Client: My target is an MmcQ/YjbR family DNA-binding protein from Bacteroidota: MNIEEFREYCLSIKGSEEQFSLQTKKILVFKVVSKVFAYLLIEPEDSIFKAYLKCDPERSVELRESYHGINPDKFVTLMWNWITLESDVPDELIKELIQHSADEVIKKLPKKKQEEYRLL

My starting nanobody, numbered sequentially, is: QVQLQESGGGLVQAGGSLRLSCAASGTIDGLDRSGWYRQAPGKQREWVAGINSNGKLFYADFVKGRFTISRDNAKNTVFLQMNSLKPEDTAVYYCNRRNSGTFYRAGPWGKGTQVTVSS

The predicted pose of the binder on its target:
């Protein structure tokens, strides 16, 4: 999956909105209900396109060991993982992880906002 | 901090072999994940091979059994044995040995080693 395909799938998520990072124009940010569910690094310093997605902690550990292209950051207790694009990570898994990240973000909203999202 | 030094590149004829090395110095965390990448002029850096902390090996499809990644923990060194080299393997080869990093960083990189395969 290339960066354009990643961006397109993020935008296909119900209620998804994109914006550039406030601090740089090198990161696209994707939100549902004003909460970030994905980051896309569009001008990487090392020429490796990367994304950042939220996943539950137990699944995150399994993914990091199963794929070379899925990596922790410094704060391994956080639910966020680096996904290297154009790596050993299958496209269908990346699509599933994008949807899962959005679901994890929505799950932590107040119940009233969760219901509003469901009716979209 | 981790510092990486790639070596073992050079000029070789098609069908030949090279063994690349990536020595690490400085502090190594328990996140010892290593990979080889390559970059040809005007192209994006592409993943070649990897080894995870559990010792599992990973290869890009284009490798087709021609390359072998290995690790010597005692020497803090990662290797790439490259056999049956083709002109399209011509690139600068980089290693990456994953430590803790930030959201927008892939971790430390070496300076790379040039591999040139002549027909």
């Amino acid at each position: 999956m290339n960066i354009e395909e990643f961006r397109e799938y993020c935008l296909s998520i119900k209620g998804s909105e994109e914006q550039f990072s406030l601090q740089t124009k090198k990161i696209l940010v994707f939100k549902v209900v004003s909460k970030v569910f994905a980051y896309l690094l569009i001008e990487p310093e090392d020429s490796i396109f990367k994304a950042y997605l939220k996943c539950d902690p137990e699944r995150s550990v399994e993914l990091r060991e199963s794929y070379h292209g899925i990596n922790p950051d410094k704060f391994v207790t956080l639910m966020w993982n680096w996904i290297t694009l154009e790596s050993d990570v299958p496209d269908e898994l990346i699509k599933e992880l994008i949807q899962h990240s959005a679901d994890e973000v929505i799950k932590k909203l107040p119940k009233k906002k969760q219901e509003e999202y469901r009716l979209l | 901090q981790v510092q990486l030094q790639e070596s073992g590149g050079g000029l070789v004829q098609a069908g030949g072999s090279l063994r690349l090395s990536c020595a690490a110095s400085g502090t190594i965390d328990g996140l010892d994940r290593s990979g080889w990448y390559r970059q040809a002029p005007g192209k994006q850096r592409e993943w070649v091979a990897g080894i995870n902390s559990n010792g599992k090996l990973f290869y890009a499809d284009f490798v087709k059994g021609r390359f072998t990644i290995s690790r010597d923990n005692a020497k803090n060194t990662v290797f790439l044995q490259m056999n049956s080299l083709k002109p399209e393997d011509t690139a600068v080869y980089y290693c990456n040995r994953r430590n803790s990093g930030t959201f927008y960083r892939a971790g430390p990189w070496g300076k790379g080693t040039q591999v040139t395969v002549s027909s």

Consultant: Every structure and outcome here is computed rather than measured, with binding judged from predicted interfaces.

Client: Does the nanobody bind worse with glycine in place of Ser100, proline in place of Phe103 and serine in place of Gly107?

Consultant: Yes, predicted binding is worse, with no reliable pose. Among these CDR3 residues, Ser100 originally touches target Lys74, and Phe103 lies against target Ile27, Tyr39, Tyr52 and Trp82. Losing that aromatic packing may contribute. The starting design remains the reference.

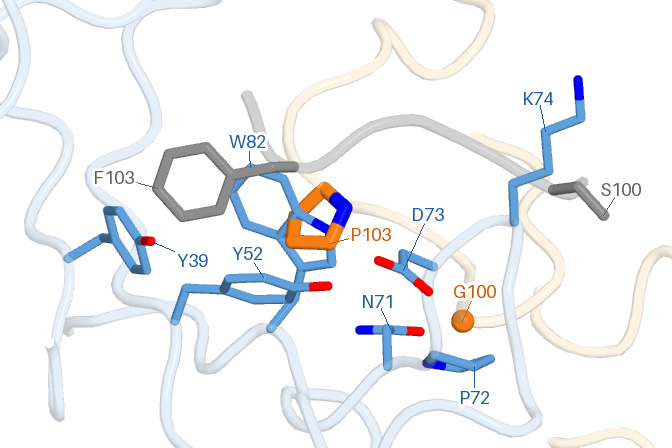
Proline at 103 and glycine at 100 near target Trp82 and Lys74, with old side chains gray, new ones orange and target residues blue. These views use one predicted model apiece and draw its polar contacts as dashes; a bond that most other predictions lack is treated as absent in the text.

Client: What happens with lysine in place of Asn52, tyrosine in place of Arg98 and leucine in place of Ser100?

Consultant: Predicted affinity rises, making this the reference. In CDR2, Asn52 hydrogen-bonds to the backbone of target Arg64. The longer lysine also reaches target Asn71 and the backbone of Tyr67 and Ile70, plausibly because its positive tip suits carbonyl oxygens. Leu100 packs against target Asn71 and Pro72, while Tyr98 only grazes the target. The changes share the credit.

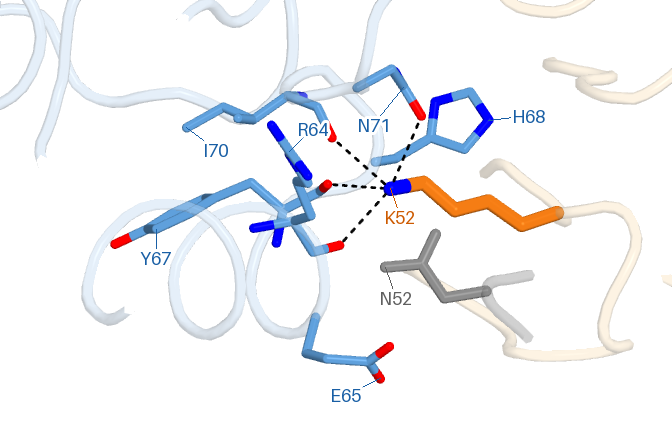
Lysine at 52 beside target Arg64, Tyr67, Ile70 and Asn71.

Client: My colleague expects poorer binding with histidine in place of Gly50, threonine in place of Tyr104 and aspartate in place of Gly107. Do you agree?

Consultant: Yes, predicted binding is far poorer, and no dependable pose emerges. All three original residues make only glancing contact. Histidine might crowd target His68, and aspartate might repel target Asp46.

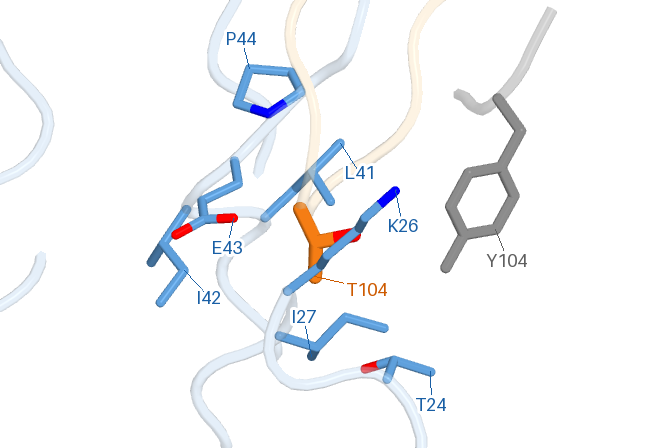
Threonine at 104 near target Thr24 and Ile27.

Client: Is binding worse with serine in place of Arg33, proline in place of Gly50 and aspartate in place of Phe103?

Consultant: Yes, far worse in the prediction, with no credible pose. In the reference, CDR1's Arg33 rests on target Asn71 and Phe103 on target Trp82. Serine has less reach, aspartate puts charge where a ring packed, and proline could distort the backbone.

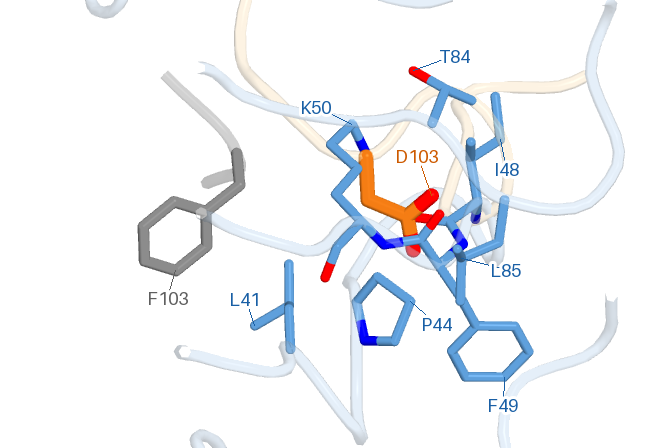
Aspartate at 103 near target Leu41 and Lys50.

Client: How does affinity respond to glycine in place of Asn96, valine in place of Tyr98 and phenylalanine in place of Tyr104?

Consultant: Predicted affinity falls sharply, and the pose becomes uncertain. Glycine removes the side chain that packs against target Ile48. The two tyrosines only skim the target, so their contacts explain little.

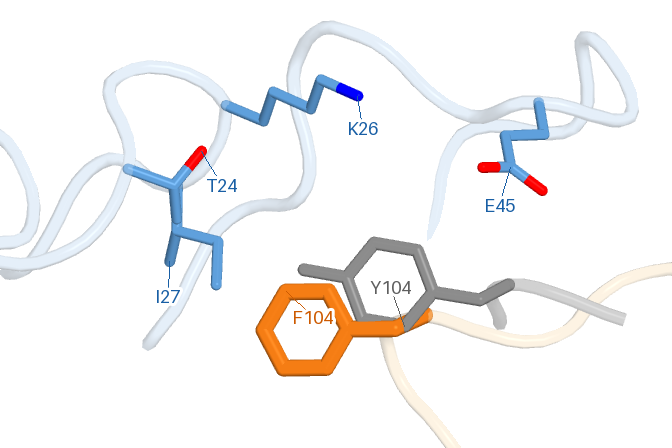
Phenylalanine at 104 near target Thr24, Ile27 and Glu45.

Client: Is my colleague right that threonine in place of Gly50, leucine in place of Phe58 and isoleucine in place of Leu100 weaken binding?

Consultant: Yes, according to the prediction. Thr50 gains a hydrogen bond to target His68, but the pose shifts, and the binder's Ser34 and Lys52 lose their contacts with that histidine. Leu58 keeps phenylalanine's partners, while Ile100 trades target Asn71 and Pro72 for Lys74. The new bond may come at the expense of the overall fit.

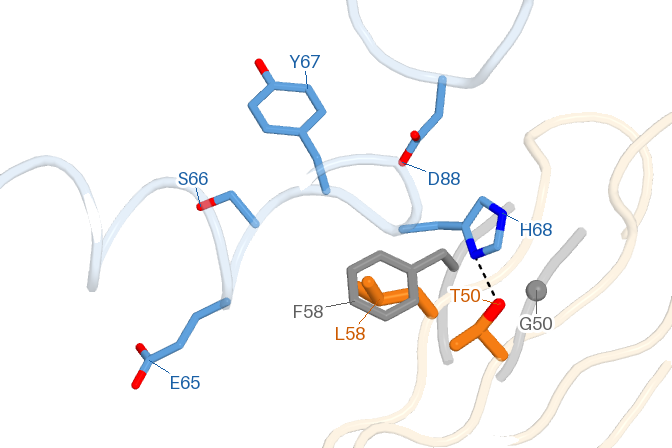
Leucine at 58 and threonine at 50 near target Ser66, Tyr67 and His68.

Client: Does binding suffer with glutamine in place of Lys52, aspartate in place of Gly101 and methionine in place of Phe103?

Consultant: Yes, predicted binding drops greatly, with no trustworthy pose. Neutral glutamine probably cannot reproduce lysine's bonds to the target backbone, though the changes near target Lys74 and Trp82 could also matter.

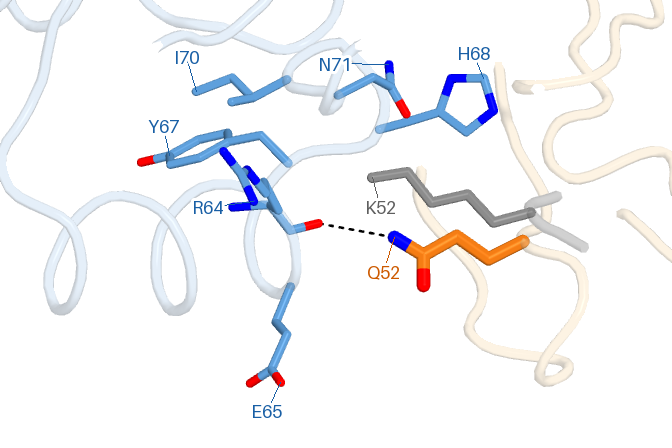
Glutamine at 52 near target Arg64, Tyr67 and Ile70.

Client: Describe the effect of glycine in place of Ser34, alanine in place of Gly50 and histidine in place of Phe103.

Consultant: Predicted affinity falls. Ala50 packs against target His68, and His103 still meets target Trp82. However, position 34 loses its backbone hydrogen bond to target His68, perhaps because glycine loosens CDR1, and neighbouring Arg33 leaves target Asn71.

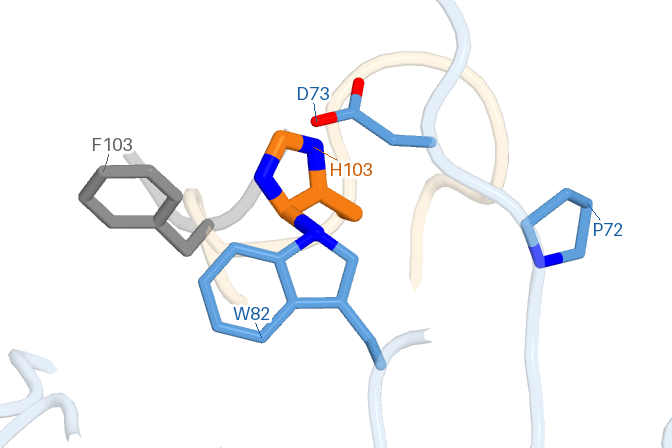
Histidine at 103 beside target Pro72 and Trp82.

Client: My colleague expects a loss from valine in place of Ile51, leucine in place of Phe58 and isoleucine in place of Phe103. Your opinion?

Consultant: The prediction agrees: the loss is large and no pose is convincing. Phe58 normally covers target Ser66, Tyr67 and His68, and Phe103 meets target Trp82. Branched side chains may fit less well than these flat rings. Ile51 hardly contacts the target.

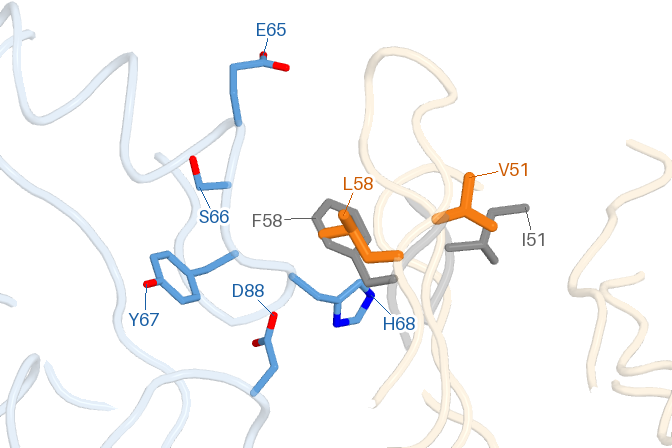
Leucine at 58 and valine at 51 near target Tyr67 and His68.

Client: Is it a worse binder with glycine in place of Lys56, glycine in place of Leu100 and aspartate in place of Ala106?

Consultant: Yes, it is predicted to be worse. Position 56 loses its salt bridge and hydrogen bond to target Glu65, and Gly100 cannot supply leucine's packing. Asp106 loses alanine's contact with target Asp46, possibly through charge repulsion.

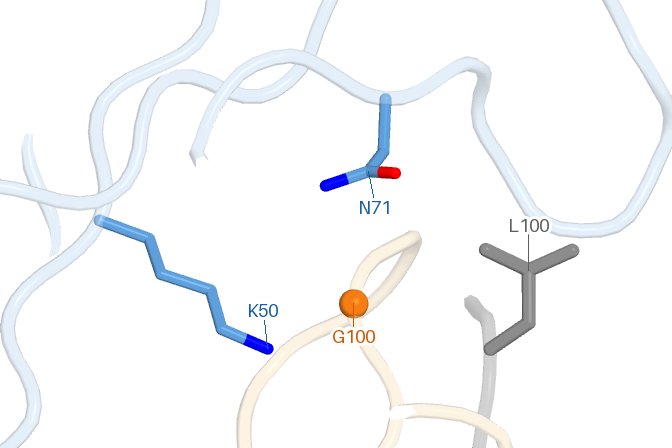
Glycine at 100 near target Lys50 and Asn71.

Client: What follows from threonine in place of Gly35, glycine in place of Lys56 and phenylalanine in place of Tyr104?

Consultant: Predicted affinity rises, and this becomes the reference. Thr35 packs against target His68, which glycine only brushes. New hydrogen bonds join Ile51's backbone to that histidine and framework Arg45 to the backbone of target Ser47. Phe104 lightly touches target Leu41. The salt bridge to target Glu65 disappears again, so it seems dispensable. Gly56 and Phe104 both appear in earlier losing steps, so a group's result cannot be assigned to each member.

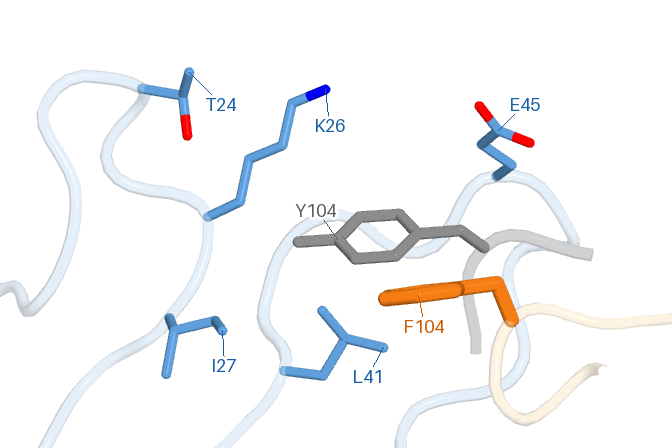
Phenylalanine at 104 near target Ile27 and Leu41.

Client: Will serine in place of Leu31, glutamate in place of Ser34 and proline in place of Phe103 weaken binding, as my colleague thinks?

Consultant: No, predicted binding is stronger, and this is the new reference. Ser31 touches target Lys74, whereas leucine has no steady partner. Glu34 preserves the backbone bond to target His68. Pro103 gives up target Leu41 and Lys50 but keeps Trp82, so an aromatic ring is apparently optional here. Elsewhere, Asn96 gains a hydrogen bond to target Asp46, and Tyr98 engages target Lys50 and Asn71. Proline may help shape CDR3, although it also belongs to the first step's losing combination.

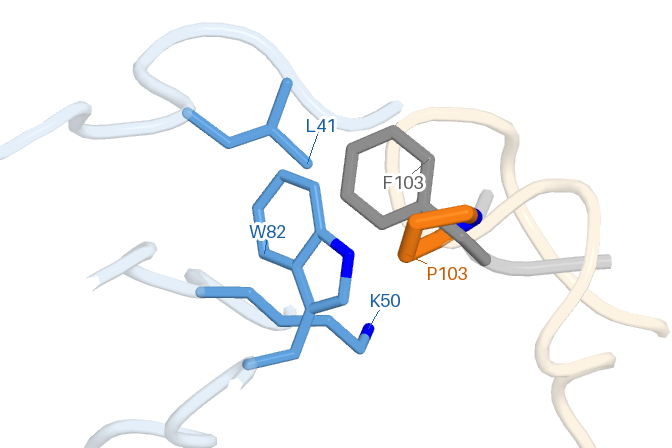
Proline at 103 near target Leu41, Lys50 and Trp82.

Client: Is binding worse with leucine in place of Thr35, serine in place of Ile51 and tyrosine in place of Leu100?

Consultant: Yes, it is predicted to be far worse. Positions 35 and 51 still contact target His68. But Leu100 packs against target Asn71, Pro72 and Lys74, while tyrosine merely grazes Lys74. The hydrogen bonds from Asn96 and Tyr98 also vanish, suggesting that CDR3 sits less snugly.

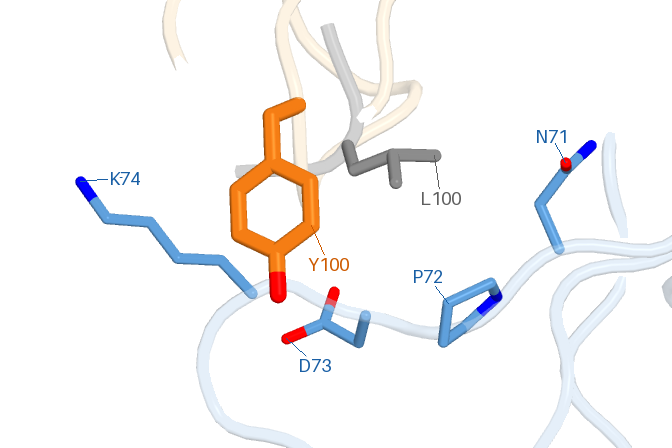
Tyrosine at 100 near target Asn71, Pro72 and Lys74.

Client: Describe the effect of tryptophan in place of Asp29, lysine in place of Arg33 and leucine in place of Lys52.

Consultant: Predicted affinity falls steeply, leaving no reliable pose. Leucine's side chain cannot form Lys52's hydrogen bonds, and lysine may not reproduce Arg33's bond to target Asn71. Asp29 has no steady contact to lose.

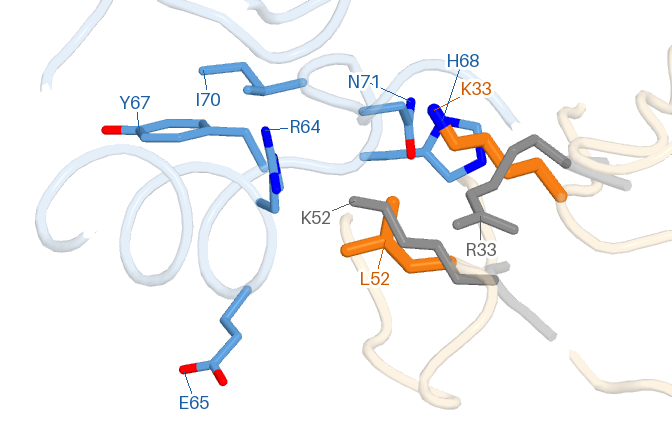
Leucine at 52 and lysine at 33 near target Ile70 and Asn71.

Client: My colleague predicts weaker binding with methionine in place of Lys52, proline in place of Ala106 and valine in place of Gly107. Is that so?

Consultant: Yes, modelled binding is much weaker, and the pose is unresolved. Methionine approaches lysine's length but lacks its charged, hydrogen-bonding tip. Proline and valine may also constrain CDR3 beside target Asp46.

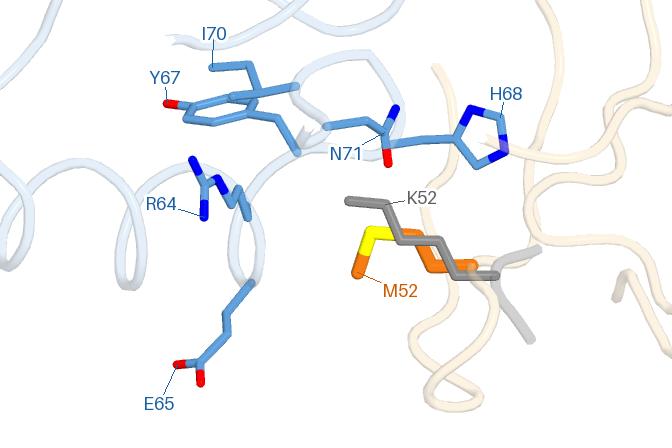
Methionine at 52 near target Arg64, Tyr67 and Ile70.

Client: Does it bind worse with arginine in place of Ser31, glutamate in place of Lys52 and tyrosine in place of Asn96?

Consultant: Yes, far worse by prediction, with no dependable pose. Glutamate would face the target's backbone oxygens with a negative charge, arginine might repel target Lys74, and tyrosine replaces the amide that bonds to target Asp46.

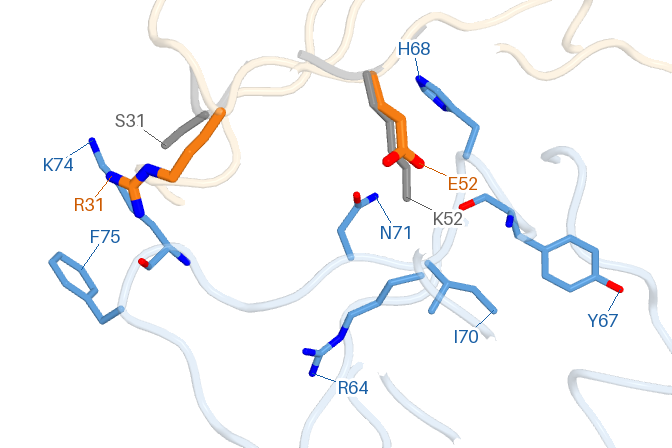
Glutamate at 52 and arginine at 31 near target Ile70, Asn71 and Lys74.

Client: How about aspartate in place of Arg33, isoleucine in place of Thr35 and proline in place of Ala106?

Consultant: Predicted affinity falls heavily, with no credible pose. Short, acidic aspartate is unlikely to match arginine's hold on target Asn71, and proline may disturb the contact with target Asp46. Thr35's light touch on target His68 explains little.

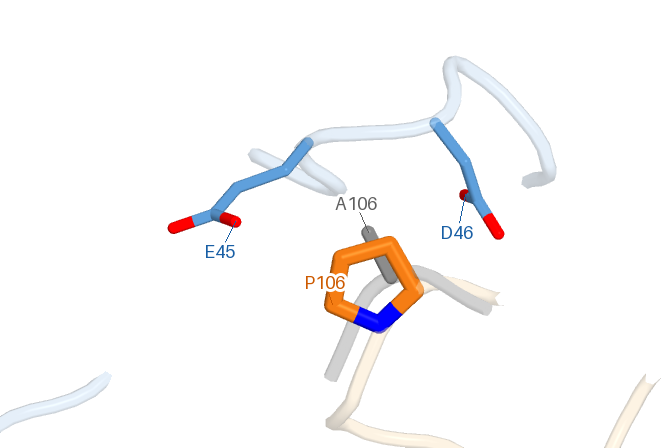
Proline at 106 near target Glu45 and Asp46.

Client: Which design is best overall?

Consultant: The one from the step introducing Ser31, Glu34 and Pro103, which also carries Thr35, Lys52, Gly56, Tyr98, Leu100 and Phe104. Its modelled interface is confident, and it is predicted to bind far better than the starting design: QVQLQESGGGLVQAGGSLRLSCAASGTIDGSDRETWYRQAPGKQREWVAGIKSNGGLFYADFVKGRFTISRDNAKNTVFLQMNSLKPEDTAVYYCNRYNLGTPFRAGPWGKGTQVTVSS

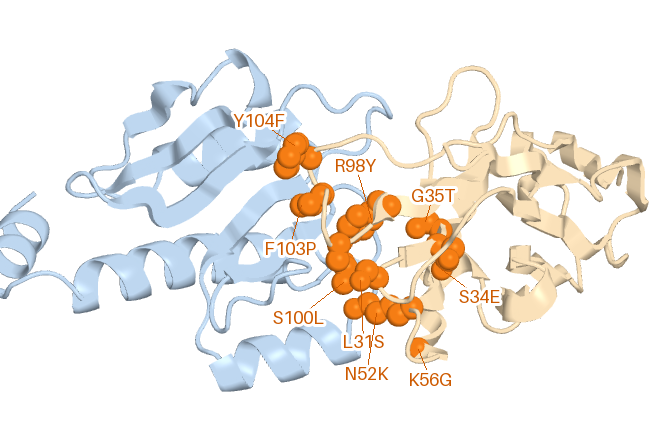
The final complex, with the target pale blue, the binder pale orange and changed side chains as orange spheres.

Client: What does this target want from a binder?

Consultant: The predictions favor a close fit around the target's His68 to Lys74 loop. On the binder, that means lysine at 52 donating hydrogen bonds to backbone oxygens, arginine at 33 meeting target Asn71, and aromatic Trp47 and Phe58 against target His68, which also bonds to the backbone at 34 and 51.

In CDR3, they favor leucine at 100 for packing, tyrosine at 98 and asparagine at 96 for hydrogen bonds, and proline at 103 and phenylalanine at 104 against target Trp82 and Leu41. Small Ala106 and framework Trp109 cover target Asp46.

They disfavor replacing Lys52 or Arg33, adding side chains at Gly50 or Gly107, and placing acidic residues near target Asp46. Because every step combines changes, these single-position preferences remain inferences.